# Fitting a helical minibinder to a cyclophilin-like domain

This site asks a binder to cover exposed aromatic and aliphatic side chains while accommodating the charges and backbone groups among them. Burying greasy surface pays, but polar groups stripped of water need new partners. The target is a cyclophilin-like domain-containing protein from Bacillaceae, and the binder is an 89-residue helical miniprotein.

Target sequence: MENVKIKLTFNTEEVIVNMYDNSASRDFLAQLPLTVTLEDYIEKEKISILGEKLSVDTVTAESQSQRGDFAYYSPWGNIAIFYEGLADSTSDLIILGEIETGKETYESIQADFTVHILALF

Starting binder: MNEFARRLLAEAERRSPETRRLVEIVLADLRRRGLLDLPEASKREAIEFFRSPKKIRIARKIFRNDGFSDEEFERAVRTARELARRLAQ

The predicted pose of the binder on its target:
């Protein structure tokens, strides 16, 4: 399996995320399947606090995000999916992957929503 | 980090581990929003944090994952809110 993808499903919609290969993304994949509620945060991203922290020991943190990034913020232990890039204000952001398909569908959702996440092999 | 933020964290550390943790969460919110270079916005938004049901709910989840009780969380909220208001004056 070359690159691992994950699928986020909600209602009848799907979003496919292409996962990068790093220690944090592998730890996240090991927790799947998950059902989480993604909550809008600062009108730039939706987040969910994970029950299990990810290992970030070997991963270089990023100081910025881009639209469509799937990320982990280690100080809070949350995943984040961005629909607007942030001006840098932190060095603790770990990029786990990016949306491959369904970005516009995701971005059209204004409310908090529950999503089922599973790995695609 | 501005002087208000530094004083808020220092006071929280003197009070309790749960108060320190909550102030860290508040300051991380300000940092993610680019507000730590803006002292007056930091004061206003630190107080406003405690008026946001969503941000309080997020902070409670973080506390539970860190092993704090709900009682410790409620105590941290009361104390951190008091500190933010006092230091913003």
């Amino acid at each position: 399996m070359e690159n691992v993808k994950i699928k986020l499903t909600f209602n009848t919609e799907e979003v496919i995320v292409n996962m990068y290969d790093n220690s944090a993304s592998r730890d996240f994949l090991a927790q799947l399947p998950l059902t989480v509620t993604l909550e809008d945060y600062i009108e730039k991203e939706k987040i969910s606090i994970l029950g299990e922290k990810l290992s970030v020991d070997t991963v270089t943190a990023e100081s910025q995000s881009q639209r469509g990034d799937f990320a982990y913020y280690s100080p809070w232990g949350n995943i984040a999916i961005f629909y607007e890039g942030l001006a840098d204000s932190t060095s603790d952001l770990i990029i786990l992957g990016e949306i491959e398909t369904g970005k516009e569908t995701y971005e059209s959702i204004q409310a908090d929503f529950t999503v089922h996440i599973l790995a695609l092999f | 980090m501005n002087e208000f933020a530094r004083r808020l964290l220092a006071e929280a550390e003197r009070r309790s581990p749960e108060t320190r943790r909550l102030v860290e969460i508040v300051l991380a919110d300000l940092r993610r929003r680019g507000l730590l270079d803006l002292p007056e916005a930091s004061k206003r938004e630190a107080i406003e944090f405690f008026r946001s049901p969503k941000k309080i709910r997020i902070a409670r989840k973080i506390f539970r994952n860190d092993g704090f009780s709900d009682e410790e969380f409620e105590r941290a909220v009361r104390t951190a809110r008091e500190l933010a208001r006092r230091l913003a004056q």

All structures, and all gains or losses in binding, are computed rather than measured. Each trial alters the working design, the best binder so far.

## Trial 1: Glutamine in place of Lys61

The Gln61 variant's predicted binding parallels that of the starting design. Lys61 lies against the target's Ile49 and pairs with its Glu39, whereas glutamine keeps only the packing. That salt bridge therefore seems dispensable, but with nothing gained, lysine stays.

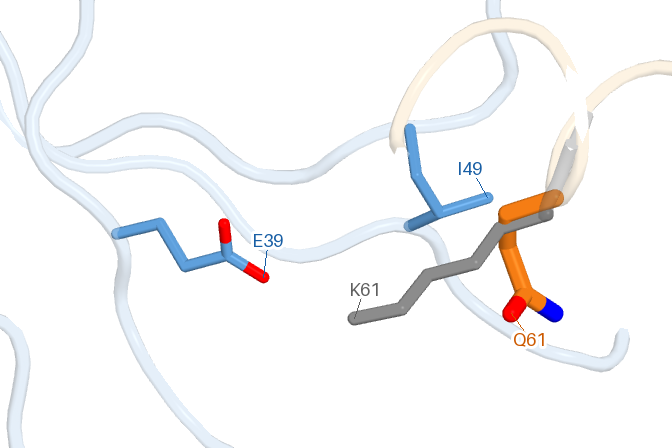
Glutamine in place of Lys61 near target Glu39 and Ile49, with the old side chain gray, the new one orange and target residues blue. Throughout, dashed lines are the polar contacts of just the one model drawn; a bond that most other predictions lack is treated as absent in the text.

## Trial 2: Phenylalanine in place of Arg21, isoleucine in place of Ala28

With both changes, the binder is predicted to bind more loosely. Phe21 cannot make arginine's hydrogen bond to the target's Pro75 backbone. Ile28 reaches target Tyr73 as well as Trp76, but binder Arg32 and Ile58 lose that tryptophan, perhaps crowded away. Neither change is kept.

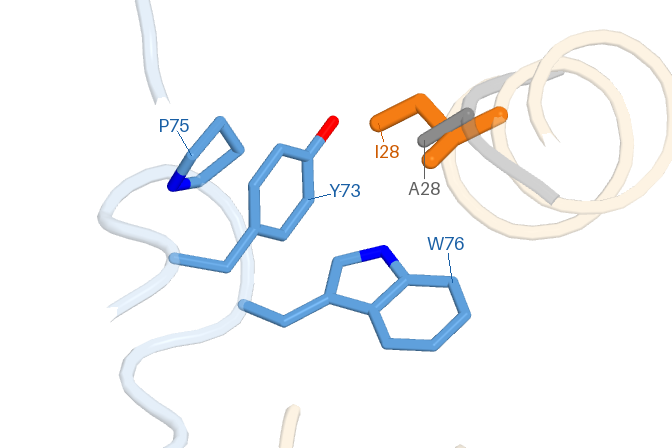
Isoleucine in place of Ala28, with target Tyr73, Pro75 and Trp76.

## Trial 3: Alanine in place of Ser42

Computed affinity with Ala42 turns out essentially unchanged. Neither side chain at this helix 3 position holds a contact with the target, and serine stays.

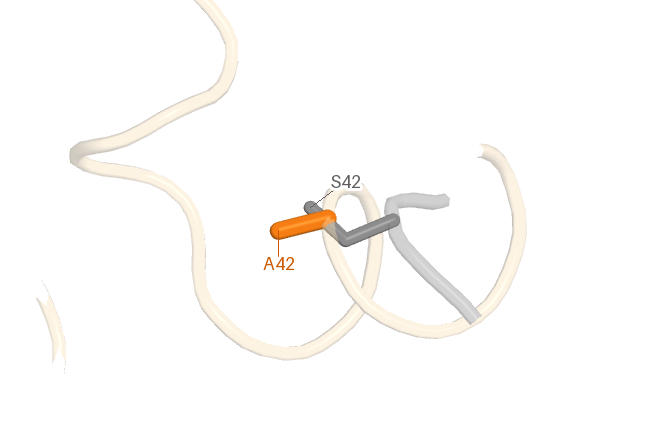
Alanine in place of Ser42, with no target residue nearby.

## Trial 4: Asparagine in place of Ser52

Once Asn52 is introduced, the modelled interaction is about as strong as before. This loop position makes no lasting target contact with either polar residue, and the change is dropped.

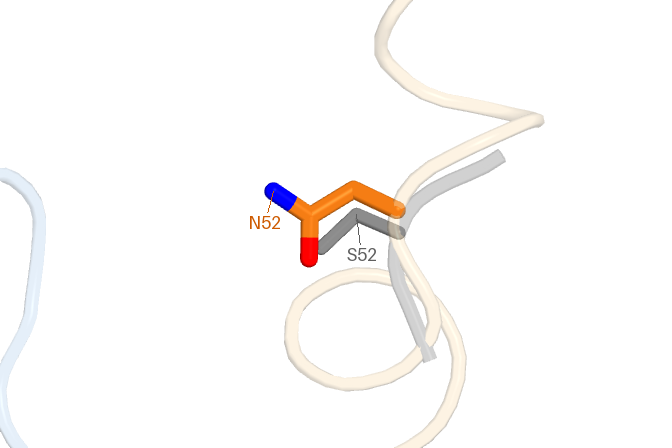
Asparagine in place of Ser52, with no target residue close enough to draw.

## Trial 5: Asparagine in place of Lys55

The Asn55 variant outperforms the working design in predicted binding. Lys55, on helix 4, only grazes the target's Tyr41, and asparagine has no steady partner in this model, so the contacts leave the gain unexplained. Asn55 is carried forward.

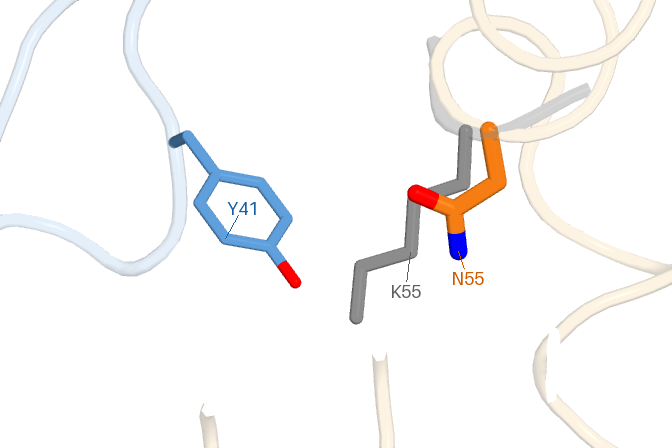
Asparagine in place of Lys55, with target Tyr41.

## Trial 6: Valine in place of Thr19, leucine in place of Ile25, alanine in place of Glu48

With these three changes, the binder is expected to hold the target more loosely. Ile25, on helix 2, rests on target Trp76, whereas leucine here only brushes it and neighbouring Pro75. Binder Arg32 also leaves the indole. Poorer coverage of that ring may explain the loss, though binder positions 19 and 48 could act indirectly. All three are discarded.

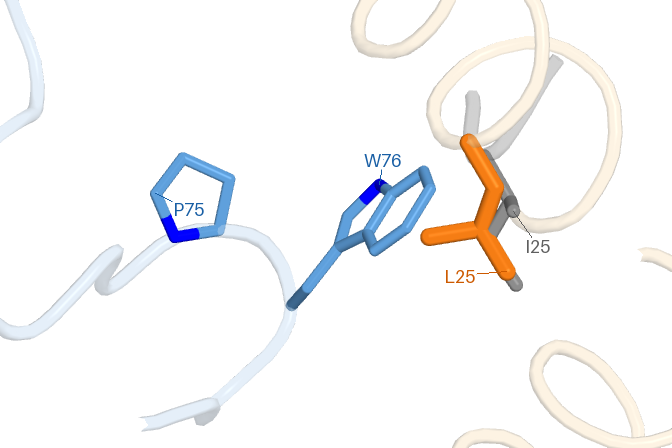
Leucine in place of Ile25, with target Pro75 and Trp76.

## Trial 7: Leucine in place of Ile25, valine in place of Lys61

Predicted affinity following this pair turns out higher. This time Leu25 packs against target Trp76 and adds a backbone hydrogen bond to it. Binder Ala28 shifts from that ring to target Pro75 and gains a backbone hydrogen bond with target Tyr73, while binder Phe49 now meets the indole. Val61 still covers target Ile49.

Snugger seating apparently outweighs the lost salt bridges from binder Lys61 to target Glu39 and binder Arg32 to target Glu45. Neither change can be credited alone, and both join the working design.

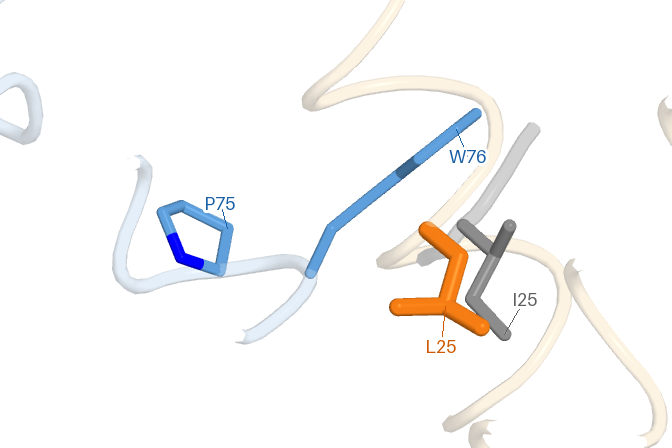
Leucine in place of Ile25, beside target Pro75 and Trp76.

## Trial 8: Valine in place of Asn65

Once Val65 is in, the computed interaction is roughly preserved. Asparagine's hydrogen bond to the target's Leu50 backbone gives way to packing against its Gly51, and binder Lys54 picks up target Glu39. The trade looks even, and Asn65 stays.

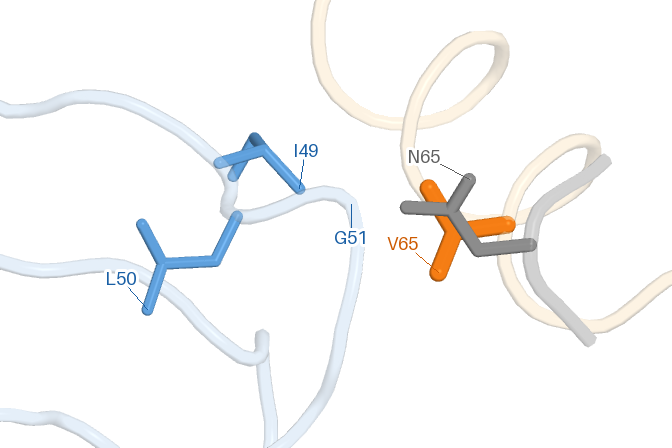
Valine in place of Asn65, with target Ile49, Leu50 and Gly51.

## Trial 9: Isoleucine in place of Leu25, lysine in place of Asn55

This double reversion underperforms the working design in predicted binding. Ile25 keeps leucine's contacts and Lys55 leans on target Tyr41, but binder Asp29 stops packing against that tyrosine and binder Phe49 leaves target Trp76. Added salt bridges to the target's Glu39 and Glu45 apparently cannot compensate. Leu25 and Asn55 remain.

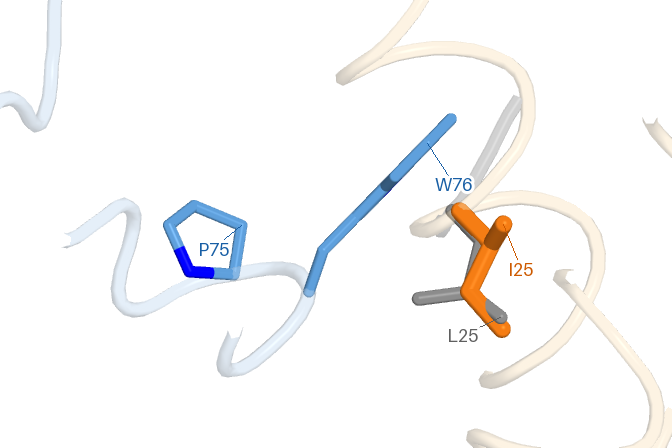
Isoleucine in place of Leu25, with target Pro75 and Trp76.

## Trial 10: Lysine in place of Arg21, isoleucine in place of Phe49, glutamine in place of Arg57

So altered, the binder is predicted to bind far more loosely. Each position loses its target partner: 21 the Pro75 backbone, 49 the Trp76 ring and 57 the Glu39 carboxylate. Lysine keeps arginine's charge without reproducing its hydrogen bond. The blame cannot be apportioned, and the set is rejected.

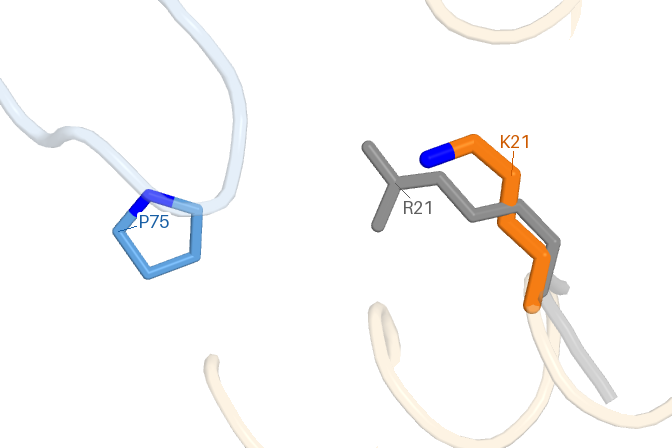
Lysine in place of Arg21, with target Pro75.

## Trial 11: Isoleucine in place of Arg31, phenylalanine in place of Ile62, serine in place of Asn65

Computed affinity after these changes is far lower, and the binder can no longer be placed reliably. In the working design, which stands, Arg31 pairs with target Asp92, Ile62 spans target Ile49 and Trp76, and Asn65 bonds to target Leu50. Phenylalanine may be too bulky at 62, but that is conjecture.

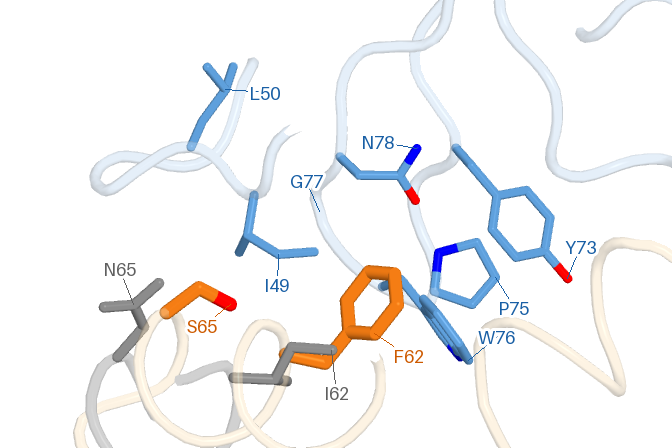
Phenylalanine in place of Ile62 and serine in place of Asn65, laid onto the earlier pose near target Ile49, Leu50 and Trp76.

## Trial 12: Leucine in place of Arg32, tyrosine in place of Phe49

Once both changes are made, the modelled interaction is badly undermined. Arg32 stretches across the target's Tyr41, Tyr73 and Trp76, and the shorter leucine misses Tyr41. Tyr49 loses phenylalanine's contact with the indole, possibly because its hydroxyl fits poorly. The backbone hydrogen bonds made by binder Leu25 and Ala28 also vanish. Neither change is kept.

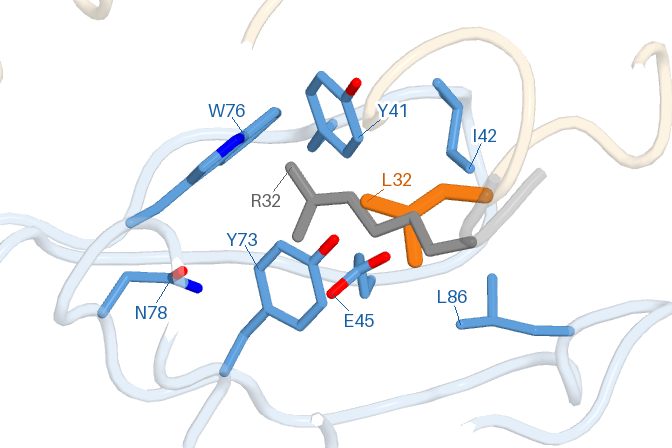
Leucine in place of Arg32, with target residues including Tyr41, Tyr73 and Trp76.

## Trial 13: Alanine in place of Asn65

The Ala65 variant's predicted binding falls short of the working design's. Alanine gives up the hydrogen bond to target Leu50 and scarcely reaches that residue. Unlike valine, it seems too small to repay the loss through packing, so it is dropped.

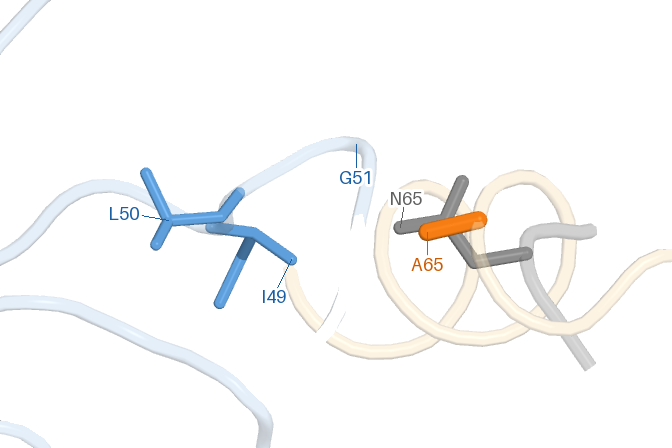
Alanine in place of Asn65, with target Ile49, Leu50 and Gly51.

## Trial 14: Methionine in place of Arg33, serine in place of Lys54

With this pair, the binder is expected to bind much more weakly, and no trustworthy arrangement emerges. Arg33 normally lies on target Ile42, while Lys54 bonds to the target's Asp40 backbone and pairs with its Asp112. Removing two long, positive side chains beside acidic surface plausibly hurts. Both originals stay.

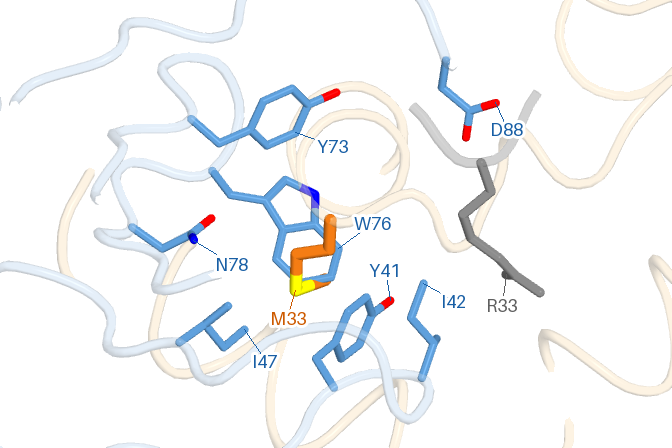
Methionine in place of Arg33, laid onto the earlier pose near target Tyr41, Ile42 and Asp88.

## Trial 15: Methionine in place of Asn65

Predicted affinity with Met65 turns out far lower. Methionine touches target Leu50 and Gly51 but forfeits the hydrogen bond, and binder Arg31 loses its salt bridge to target Asp92. Since compact valine is tolerated, methionine's length may be the trouble. It is rejected.

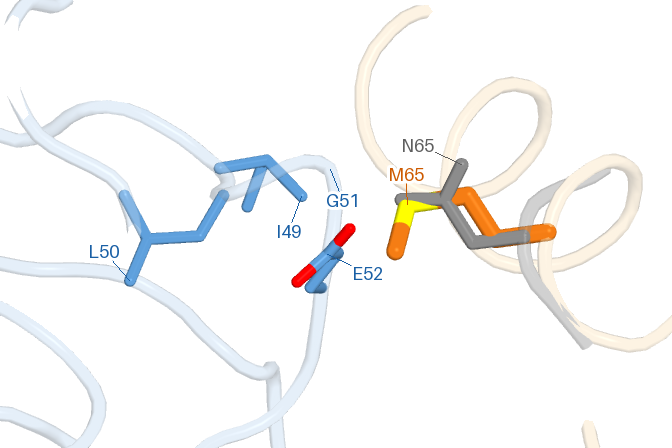
Methionine in place of Asn65, with target Ile49 through Glu52.

## Trial 16: Histidine in place of Arg33

Once His33 is introduced, the computed interaction is severely weakened. Arginine's long stem packs against target Ile42, whereas histidine merely skims the target's Tyr41, Ile42 and Asp88. Reach, and perhaps charge, seems to matter here. Binder Arg32 regains target Glu45 without rescuing the variant, and Arg33 stays.

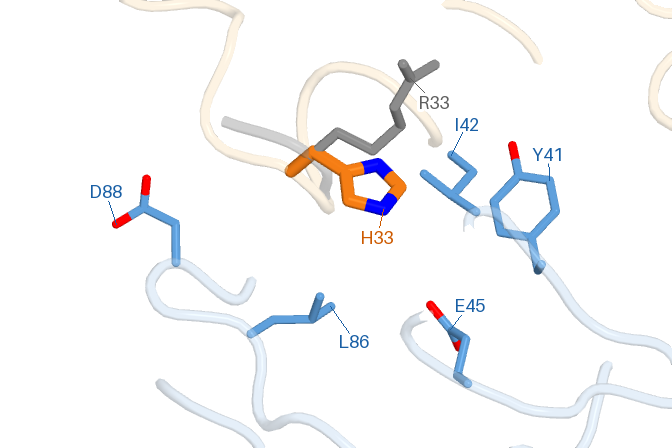
Histidine in place of Arg33, with target residues including Tyr41, Ile42 and Asp88.

## Trial 17: Alanine in place of Ile62, glycine in place of Asn65

This variant falls far behind the working design in predicted binding, with no dependable complex to inspect. The changes remove the bulk that bridges target Ile49 and Trp76 and the amide that bonds to target Leu50. Glycine may also loosen helix 4. Both are discarded.

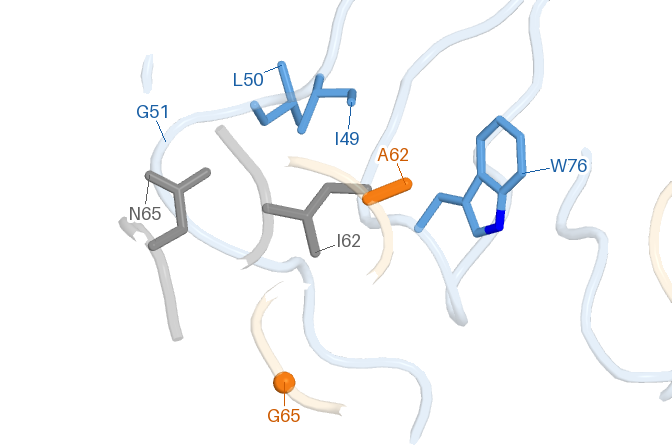
Alanine in place of Ile62 and glycine in place of Asn65, with target Ile49, Leu50, Gly51 and Trp76.

## Trial 18: Alanine in place of Val26, alanine in place of Glu48, valine in place of Asn65

With these three changes, the binder is predicted to bind more tightly. Val65 again sits against target Gly51, neither alanine has a steady target contact, and binder Ala28 loses its packing against target Tyr73. The contacts do not explain the gain. Because Val65 alone is neutral, one or both alanines probably contribute, perhaps by favoring helix. All three are carried forward.

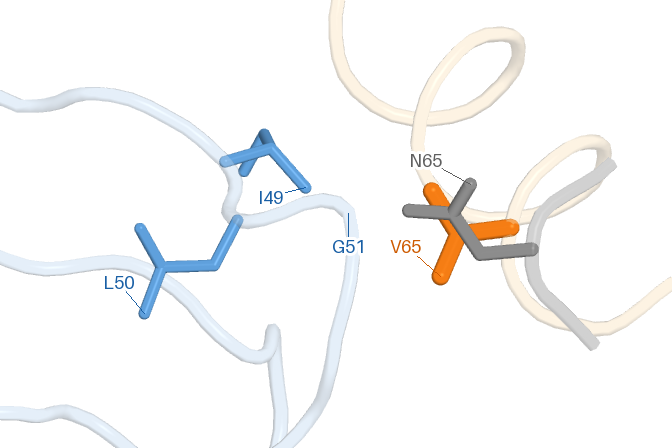
Valine in place of Asn65, beside target Ile49, Leu50 and Gly51.

## Trial 19: Leucine in place of Pro39, arginine in place of Lys43

Modelled affinity following this pair is far lower, and the binding mode becomes uncertain. Neither original residue, both on helix 3, holds a target contact, so the cause is presumably indirect. Proline may help set that helix's geometry. The pair is dropped.

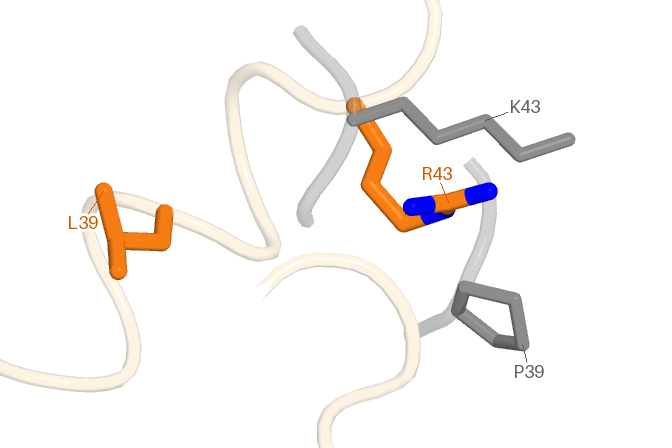
Leucine in place of Pro39 and arginine in place of Lys43, laid onto the earlier pose with no target residue nearby.

## The resulting design

The best design is that of trial 18, carrying Leu25, Ala26, Ala48, Asn55, Val61 and Val65. Its predicted binding is far better than the starting design's, and its interface is modelled with confidence. In this model Asn55 hydrogen-bonds to target Tyr41, and binder Arg32 pairs with target Glu45.

Final binder: MNEFARRLLAEAERRSPETRRLVELALADLRRRGLLDLPEASKREAIAFFRSPKNIRIARVIFRVDGFSDEEFERAVRTARELARRLAQ

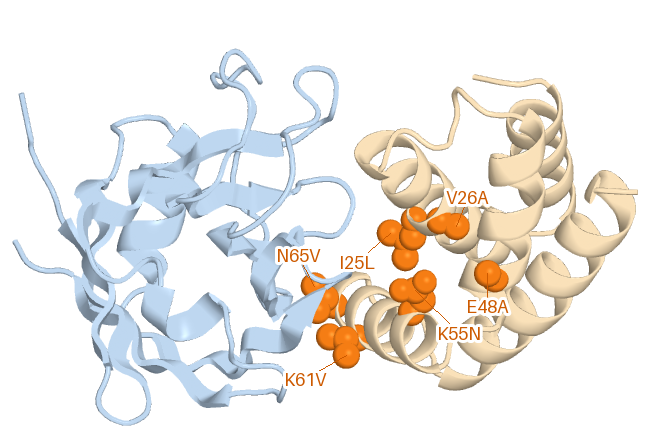
The final complex, target pale blue and binder pale orange, with side chains that differ from the start as orange spheres.

## What this target wants

The predictions favor surrounding the target's Trp76 with nonpolar side chains, here the binder's Leu25, Phe49, Ile58 and Ile62, with a small Ala28 alongside. Branched aliphatic residues at binder positions 58, 61 and 62 cover target Ile49. Long arginines suit binder positions 32 and 33, over target Tyr41 and Ile42, with the clearest evidence for Arg33.

Around this core, they favor asparagine over lysine at binder position 55, and valine or asparagine over alanine or methionine at 65. Binder Arg21 and Lys54 hydrogen-bond to the target's backbone and Arg57 pairs with its Glu39, though none is tested alone.

The predictions argue against shortening those arginines, uncovering the tryptophan or trading packing for extra salt bridges. Large size changes at binder position 62 also look risky, although they are tried only in combination. Positions outside the interface deserve care too, since changes there accompany both a predicted gain and a large predicted loss.